# A nanobody on a BTB domain: reading the interface around a loop tryptophan

## The tryptophan and its surroundings

A tryptophan in a loop is the most distinctive residue of this site: a broad aromatic surface, flanked by loops and helices that offer polar groups and greasy patches. It belongs to a BTB domain-containing protein from Pristionchus fissidentatus, and the sequence used may be one domain of it. BTB domains commonly mediate contacts between proteins.

Target sequence: MFYGDFQEKGKEEIELKDVSHEEFIELLYVIYPSYRPISMYTYRFIADLADRFQMKYAMDRVEEYLTRAWAVNTMQKLVVADEFRLDVLKMHCLQKYTSLKEIKALESLPEFKAFSHETKSAFCLRLLELIE

The binder is a nanobody, numbered sequentially along its chain.

Starting binder: QVQLQESGGGLVQAGGSLRLSCAASAATFSDLNMGWYRQAPGKERAAAAAALRDGGIRAADSVKGRFTISRDNAKNTVYLQMNSLKPEDTAVYYCAAERDLYGFREYWGQGTQVTVSS

Structure prediction before any mutation:
């Protein structure tokens, strides 16, 4: 059962504009039994569509994929984790920073500066864990 | 900046072997995750193998057991030994590098053609 039609017409709208047919088809493959695997080329737009349509199952599949994906680097994973509040992925990524020098090197990066307060606080806690 | 140059591609018969090399110009090569990607005609570029900065070795299921990646940090070089080659391994092979903890910037070589005849 899909929760696709619980809203009044004209009061709230479900927009499909700016969504390519190919991108929407990839999202459908993630949710239906004949799955196509999420890849390094699809995870980003699947996450965007899953967030737009509030599809928790699809977002969980993105988080699961990224947690195990070796072809996607840690900073790319953190950007997704920060944007979509994927706490399991965020914690996994933070463990990859194992020295104060590694975290201090982030200070000047635009990507780090753009992180939410919650993610910057998580890095602060990681720093405290590394202080011996 | 990182610059990457592949070599060792060519034509080989099915069942044969090739060894690809990728020479990197980088100030701190040991901080890079190094990898080989391939793009077959009409397909997306896909990761084939990686030699991570922490020593981790990864390979796609399609090449596991046949391809071996290695790196020599002293020579700033990564290698891909390709054995038991199949026609479906025909692709342009790209060397790639990235700084795992800091990087939206990936660095790519120009690619080298590998053609496996049946």
């Amino acid at each position: 059962m899909f929760y696709g039609d619980f809203q009044e017409k004209g009061k709230e709208e479900i927009e499909l504009k700016d969504v390519s047919h190919e991108e929407f088809i990839e999202l459908l493959y993630v949710i239906y039994p004949s799955y196509r695997p999420i890849s390094m080329y699809t995870y980003r737009f699947i996450a965007d569509l899953a967030d737009r349509f509030q599809m928790k199952y699809a977002m969980d599949r993105v988080e699961e994929y990224l947690t195990r994906a070796w072809a996607v680097n840690t900073m790319q994973k953190l950007v997704v984790a920060d944007e979509f509040r994927l706490d399991v992925l965020k914690m996994h990524c933070l463990q990859k920073y194992t020295s104060l020098k590694e975290i201090k090197a982030l200070e000047s990066l635009p990507e780090f500066k753009a992180f939410s307060h919650e993610t910057k606080s998580a890095f602060c806690l990681r720093l405290l864990e590394l202080i011996e | 900046q990182v610059q990457l140059q592949e070599s060792g591609g060519g034509l080989v018969q099915a069942g044969g072997s090739l060894r690809l090399s990728c020479a990197a110009s980088a100030a701190t090569f040991s901080d890079l995750n190094m990898g080989w990607y391939r793009q077959a005609p009409g397909k997306e570029r896909a990761a084939a193998a990686a030699a991570l900065r922490d020593g981790g070795i990864r390979a796609a299921d399609s090449v596991k057991g046949r391809f071996t990646i290695s790196r020599d940090n002293a020579k700033n070089t990564v290698y891909l030994q390709m054995n038991s080659l199949k026609p479906e391994d025909t692709a342009v092979y790209y060397c790639a590098a990235e700084r795992d903890l800091y990087g939206f910037r990936e660095y790519w070589g120009q690619g080298t053609q590998v053609t496996v005849s049946s």

The tryptophan is the target's W70. The binder's A47, A50 and R58 lie against it, while CDR3, the longest reach of the binder, runs from the target's N73 and T74 to its E102 and L109. Structures and outcomes alike are computed, not measured; the effects described are plausible but untested. Each variant below starts from the best design so far, and its changes are kept only if it is predicted to improve on that design.

## CDR3 against the helices

What happens if three CDR3 residues change together: D100F, L101Q and F104L? The variant is computed to be unfavorable. In the starting design, D100 hydrogen-bonds to the target's T74, L101 rests on T74, K96, Y97 and E102, and F104 covers M75, Q76, V79 and E111. The new contacts cannot be placed reliably. Phenylalanine cannot replace aspartate's polar side-chain bonds, which may contribute, but the three changes are not separated.

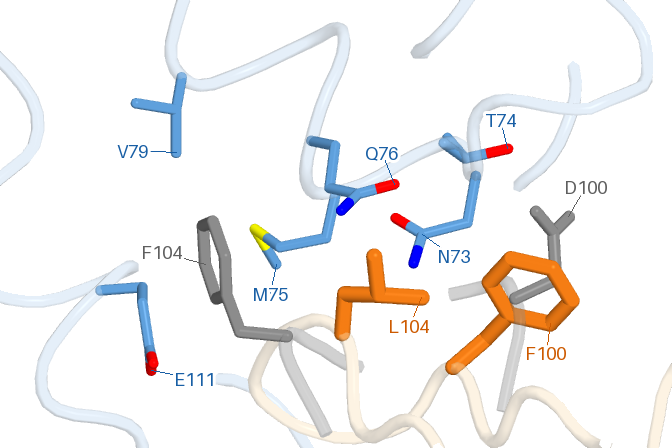
Close-up of D100F and F104L, the variant laid onto the earlier design's pose, with old side chains gray, new ones orange and the target's N73, T74, M75, Q76, V79 and E111 blue. Each close-up shows one of several predicted models, with close polar atoms joined by dashes; only those that persist from model to model count as bonds in the text.

Does the interface accept R58Y in CDR2 with Y102N and F104I in CDR3? This variant is a poorer predicted binder. R58 lies on the target's W70. Y102 rests on E102, A105, L106 and L109, and its side chain hydrogen-bonds to the backbone of E102. The model gives no dependable placement for the replacements. Asparagine is probably too small to cover what tyrosine covers, though the other changes may matter too.

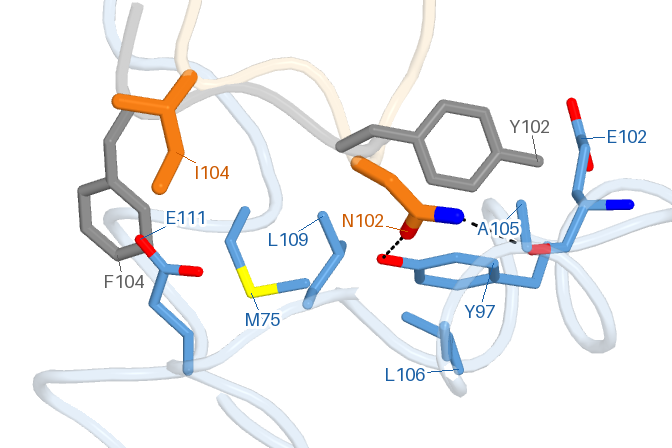
Close-up of Y102N and F104I with the target's M75, Y97, E102, A105, L106, L109 and E111.

Can two aromatics serve, with R53W in CDR2 and F104Y in CDR3? Together they are expected to hurt. R53 forms a salt bridge with the target's E102, and F104 sits over M75, Q76, V79 and E111. The variant's own contacts remain uncertain. One possible reason is that tyrosine brings a polar hydroxyl to a partly greasy patch; the pair cannot be untangled here.

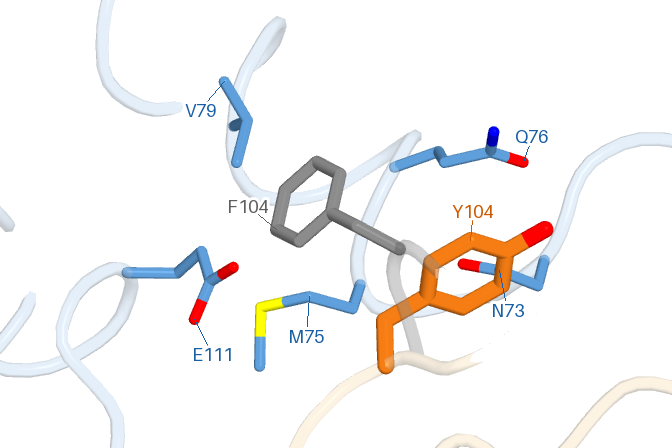
Close-up of F104Y, the variant laid onto the earlier design's pose, with the target's N73, M75, Q76, V79 and E111.

What about larger side chains, A59I in CDR2 and Y102W in CDR3? The variant comes out behind in the prediction. A59 has only a slight contact with the target's W70, whereas Y102 is well engaged with E102, A105, L106 and L109. Where the new side chains settle is unclear. Both are bulkier than those they replace, so crowding is a reasonable guess, not a demonstrated cause.

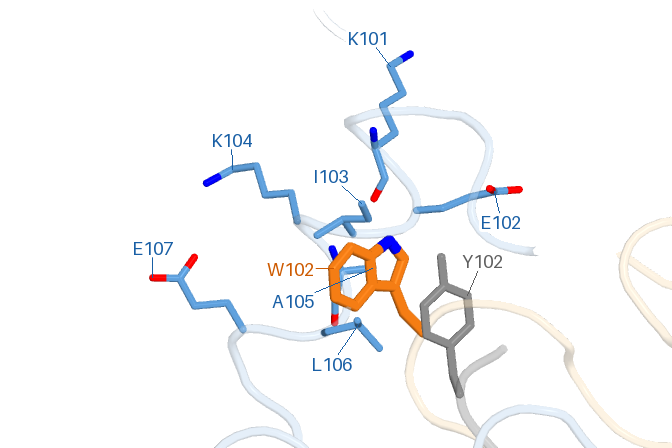
Close-up of Y102W, the variant laid onto the earlier design's pose, with the target's K101, E102, I103, K104, A105, L106 and E107.

## N73, T74 and the helix beyond

How does the design respond to I57T in CDR2 with E98D and R99N in CDR3? This variant is expected to be a much stronger binder, and it becomes the best design so far. D98 keeps the hydrogen bond and contact that E98 made with the target's N73. N99 adds a slight touch on N73, while position 57 meets no target residue before or after. Elsewhere, E106 gains a hydrogen bond to Q76, but D100 loses a backbone bond with T74, and Y102 loses its bond to the backbone of E102 and its contact with L106. These mixed contacts do not explain so large a gain, nor show which change earns it.

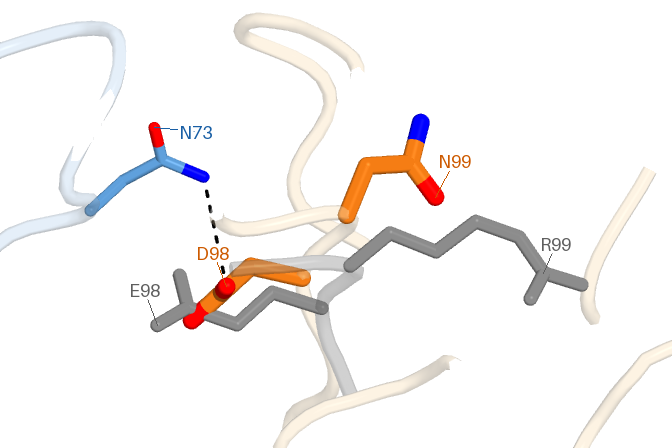
Close-up of E98D and R99N with the target's N73.

Is the tyrosine at 102 needed, or will Y102K do? The change is computed to be neutral, and it is not carried forward. Y102 now rests on the target's E102 and A105; K102 has only a glancing contact with L109, and E106 loses its bond to Q76. Fewer contacts would suggest a loss, so the contacts do not explain the even result.

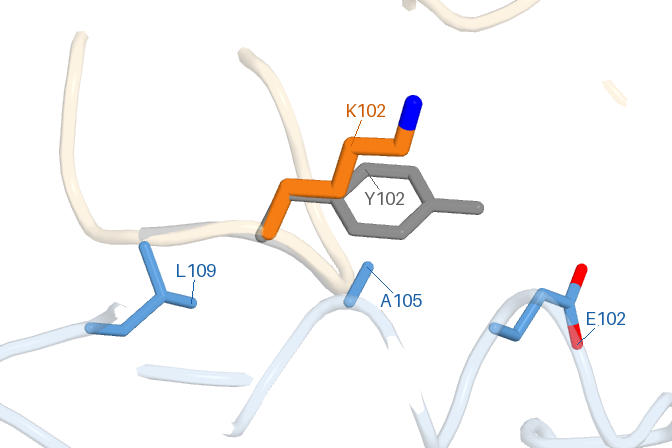
Close-up of Y102K with the target's E102, A105 and L109.

Can tyrosine stand in for both greasy residues, as L101Y and F104Y? The variant is a far poorer predicted binder. L101 touches the target's T74, K96, Y97 and E102, and its backbone hydrogen-bonds to Y97; F104 covers M75, Q76, V79 and E111. Neither tyrosine has a trustworthy placement. Both changes add bulk and a hydroxyl, which may suit these spots badly, but the pair shares the blame.

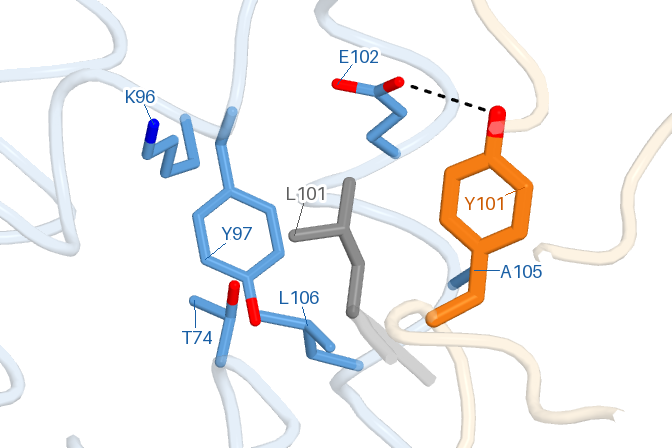
Close-up of L101Y with the target's T74, K96, Y97, E102, A105 and L106.

What if both acids and the tyrosine go, as D98S, D100Q and Y102P? This is expected to hurt badly. D98 bonds to the target's N73, D100 bonds to both the side chain and the backbone of T74, and Y102 lies on E102 and A105. The new arrangement is unresolved. Losing two acidic partners for polar groups may be part of the problem, but this variant cannot say how much.

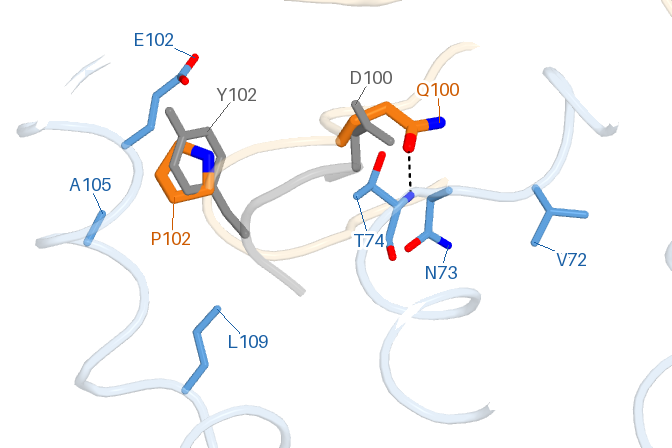
Close-up of D100Q and Y102P with the target's V72, N73, T74, E102, A105 and L109.

Then what does D100Q do alone? By itself it comes out far behind in the prediction. Q100 still bonds to the target's T74 side chain and newly rests on N73 and T74, but it loses the side-chain bond to T74's backbone and the backbone bond with M75. It gains a backbone bond with T74. Nearby, Y102 gains contact with L106 and L109 while L101 leaves T74. More contact is evidently not enough; aspartate's shorter, charged side chain probably suits this spot better.

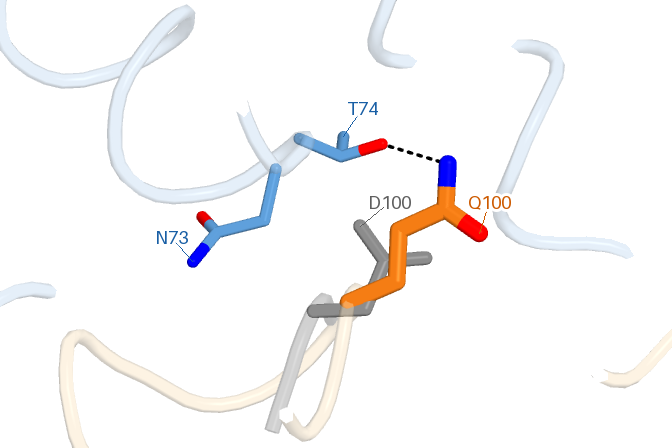
Close-up of D100Q with the target's N73 and T74.

## Beside K96 and Y97

Would positive charge help here, through L101R and Y102K? The variant is expected to be a weaker binder. R101 bonds through its side chain to the backbone of the target's K96 and still touches K96, Y97 and E102, but it leaves T74 and gives up the backbone bond to Y97. K102 only grazes L109. D100 gains contact with N73 and T74, while E106 loses its bond to Q76. Since Y102K alone is predicted to be neutral, suspicion falls on L101R: a charged side chain may be a poor substitute for a compact, greasy one.

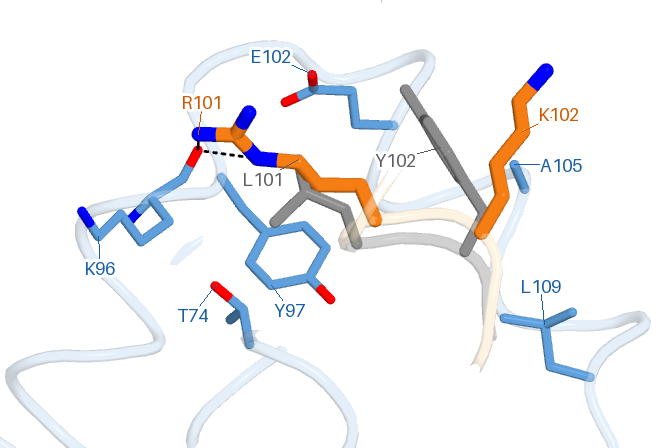
Close-up of L101R and Y102K with the target's T74, K96, Y97, E102, A105 and L109.

Can new hydrogen bonds pay for other changes, in A50L, L101Y and E106Y? The combination is computed to be unfavorable. L50, in CDR2, stays on the target's W70. Y106 keeps a bond to Q76, rests on it, and adds bonds to the backbone of A71 and N73; E44 also gains a bond to S39. But Y101 gives up T74, K96 and the backbone bond to Y97, and F104 leaves M75. The bulkier side chain at 101 may cost more than the new bonds return, though the changes are not isolated.

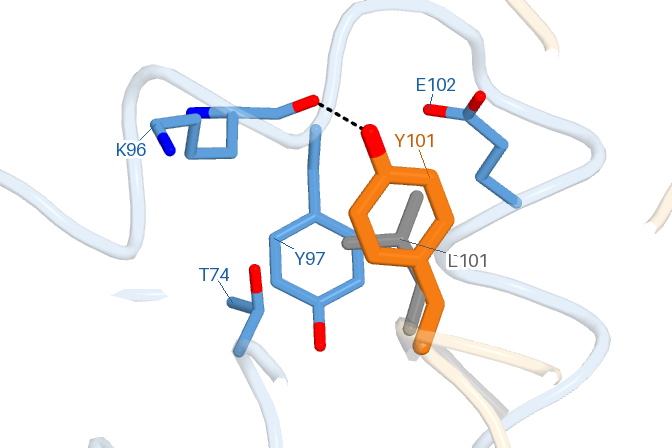
Close-up of L101Y with the target's T74, K96, Y97 and E102.

## Q76, E102 and the edge of CDR2

What follows from R58K in CDR2 with F104L in CDR3? The variant is a far better predicted binder and is now the best design so far. K58 still lies on the target's W70. L104 still covers M75, Q76, V79 and E111, and its backbone gains a hydrogen bond to E111. Leucine may fit this patch with less bulk than phenylalanine, but the contacts hardly account for the size of the gain, and the two changes share it. F104L also appeared in the first variant, with different partners and the opposite result.

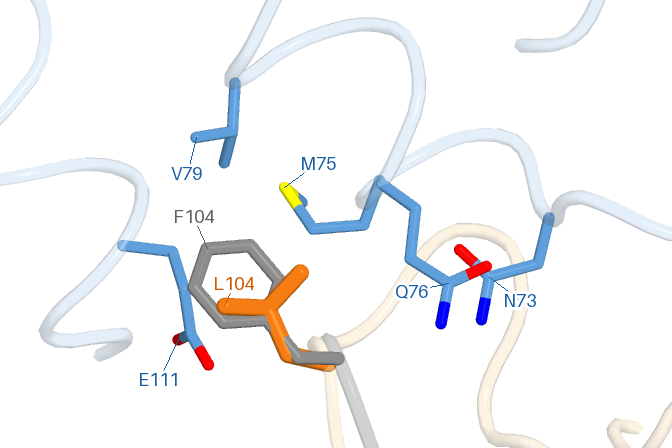
Close-up of F104L with the target's N73, M75, Q76, V79 and E111.

Is the salt bridge from CDR2 worth keeping, or can R53F replace it? The single change is expected to help, and it is carried forward. R53 pairs with the target's E102; F53 has no lasting contact with the target. Meanwhile D100 regains its backbone bond with T74 and rests on it, and Y102 again bonds to the backbone of E102. Perhaps the salt bridge gives little net benefit because both charges must shed water to form it.

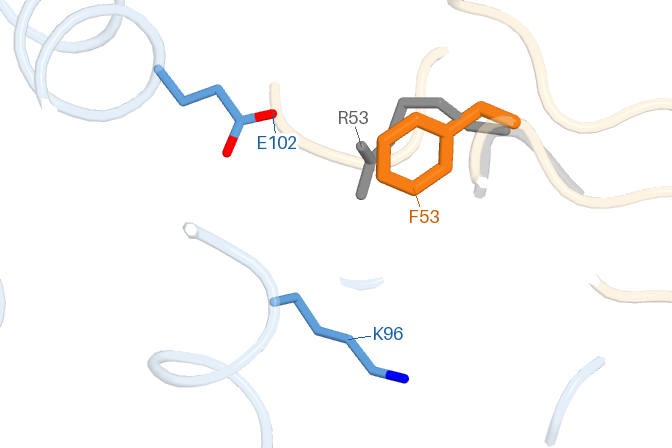
Close-up of R53F with the target's K96 and E102.

Does G56T, also in CDR2, make a difference? The prediction shows essentially none, and glycine stays. Neither residue reaches the target, which probably explains the flat result. The only listed shift is that the framework residue E44 loses its contact with the target's Y41.

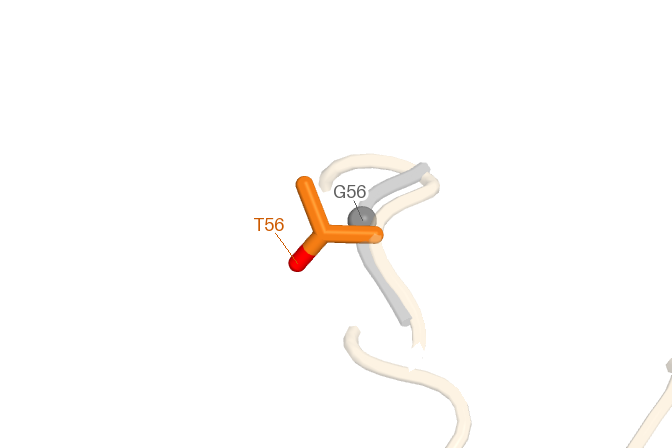
Close-up of G56T, with no target residue close enough to be drawn.

And if CDR3 takes one more acid, N99D? This lone change is expected to make a much weaker binder. N99 has just a slight contact with the target's N73, and D99 has none, which seems too little to explain the drop. A likelier reason is charge: D99 would sit between D98 and D100, where three neighboring acids may repel one another.

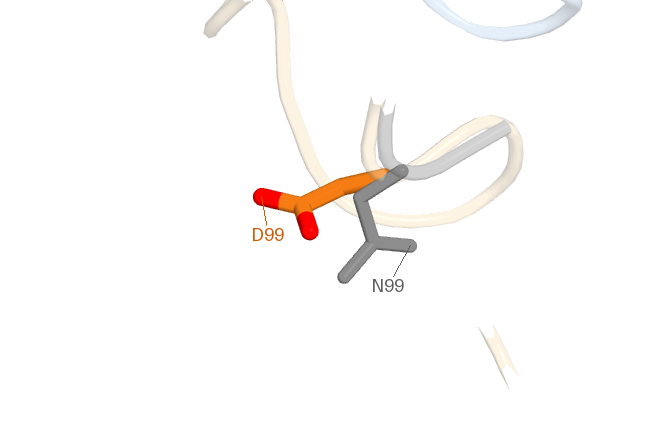
Close-up of N99D, with no target residue close enough to be drawn.

## Against W70

How do A50K and K58I, both in CDR2, fare against the tryptophan? They come out ahead in the prediction, and the variant becomes the best design so far. A50 merely rests on the target's W70; K50 does so too and adds a side-chain hydrogen bond to W70's backbone. I58 stays on W70 as K58 did. The added bond is a plausible source of the gain, but a greasy isoleucine against an aromatic ring could also contribute.

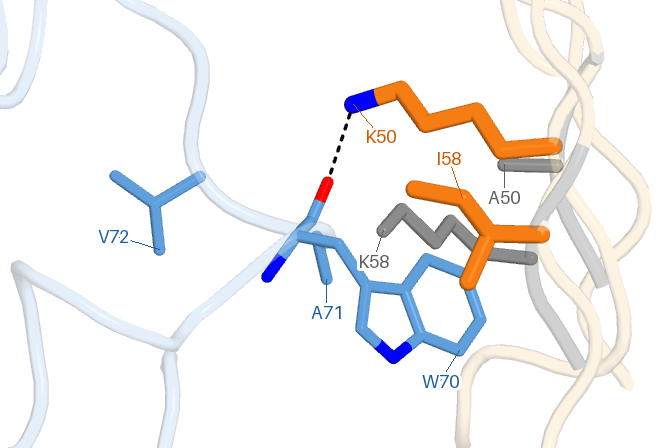
Close-up of A50K and K58I with the target's W70, A71 and V72.

Can arginine replace the new lysine while an acid enters CDR3, as K50R and L101E? The variant is computed to be strongly unfavorable. K50 bonds to the backbone of the target's W70, and L101 holds its place among T74, K96, Y97 and E102. The replacements have no reliable placement. A negative charge at 101 may be repelled by the target's E102, but K50R is not cleared.

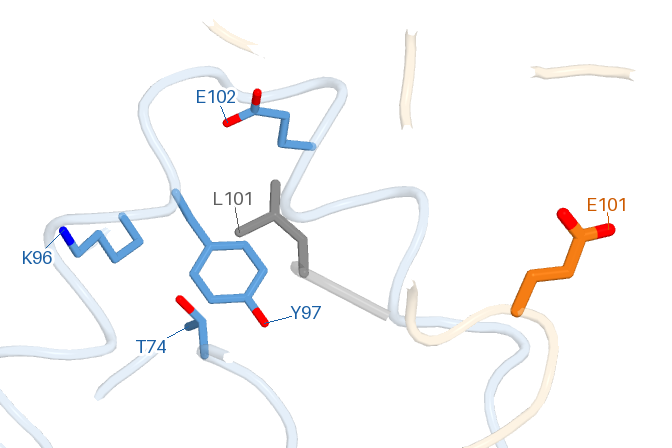
Close-up of L101E, the variant laid onto the earlier design's pose, with the target's T74, K96, Y97 and E102.

The best design overall is therefore the one carrying A50K and K58I. Relative to the start it has A50K, R53F, I57T, R58I, E98D, R99N and F104L, and it is predicted to be a far better binder.

Final binder: QVQLQESGGGLVQAGGSLRLSCAASAATFSDLNMGWYRQAPGKERAAAAKALFDGGTIAADSVKGRFTISRDNAKNTVYLQMNSLKPEDTAVYYCAADNDLYGLREYWGQGTQVTVSS

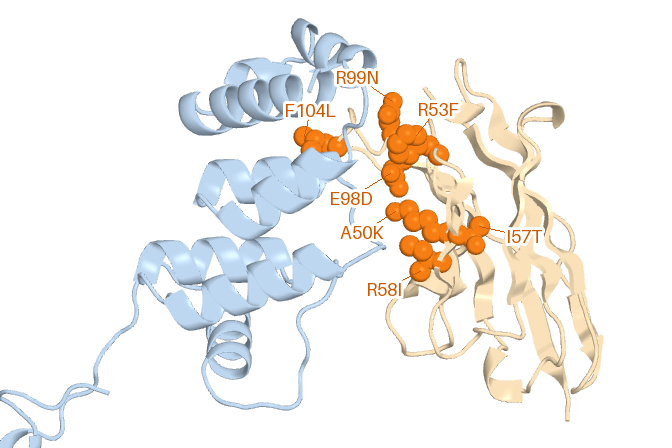
The whole final complex, target pale blue and binder pale orange, with the side chains that differ from the start as orange spheres.

## What this target wants from a binder

The predictions favor a CDR3 that pairs short acids with greasy side chains. Position 100 wants aspartate for the target's T74; glutamine alone is predicted to cost a great deal. Position 98 also suits aspartate, facing N73, though serine was tried only in company. Between them, asparagine is favored over a third acid.

Position 101 wants leucine among T74, K96, Y97 and E102. Glutamine, tyrosine, arginine and glutamate all fall behind there, though always alongside other changes. Position 102 suits tyrosine against E102, A105, L106 and L109, yet lysine alone is predicted to do as well. At 104, leucine over M75, Q76 and E111 belongs to the best design, but its own share is unproven, while tyrosine and isoleucine appear only in losing combinations.

Against W70, the predictions favor lysine at 50, bonding to the tryptophan's backbone, with isoleucine at 58; their separate shares are unknown. At 53, phenylalanine is favored over a salt bridge to E102. What to avoid is extra negative charge at 99, a longer neutral side chain at 100, and the assumption that more contacts or more hydrogen bonds must mean a better binder.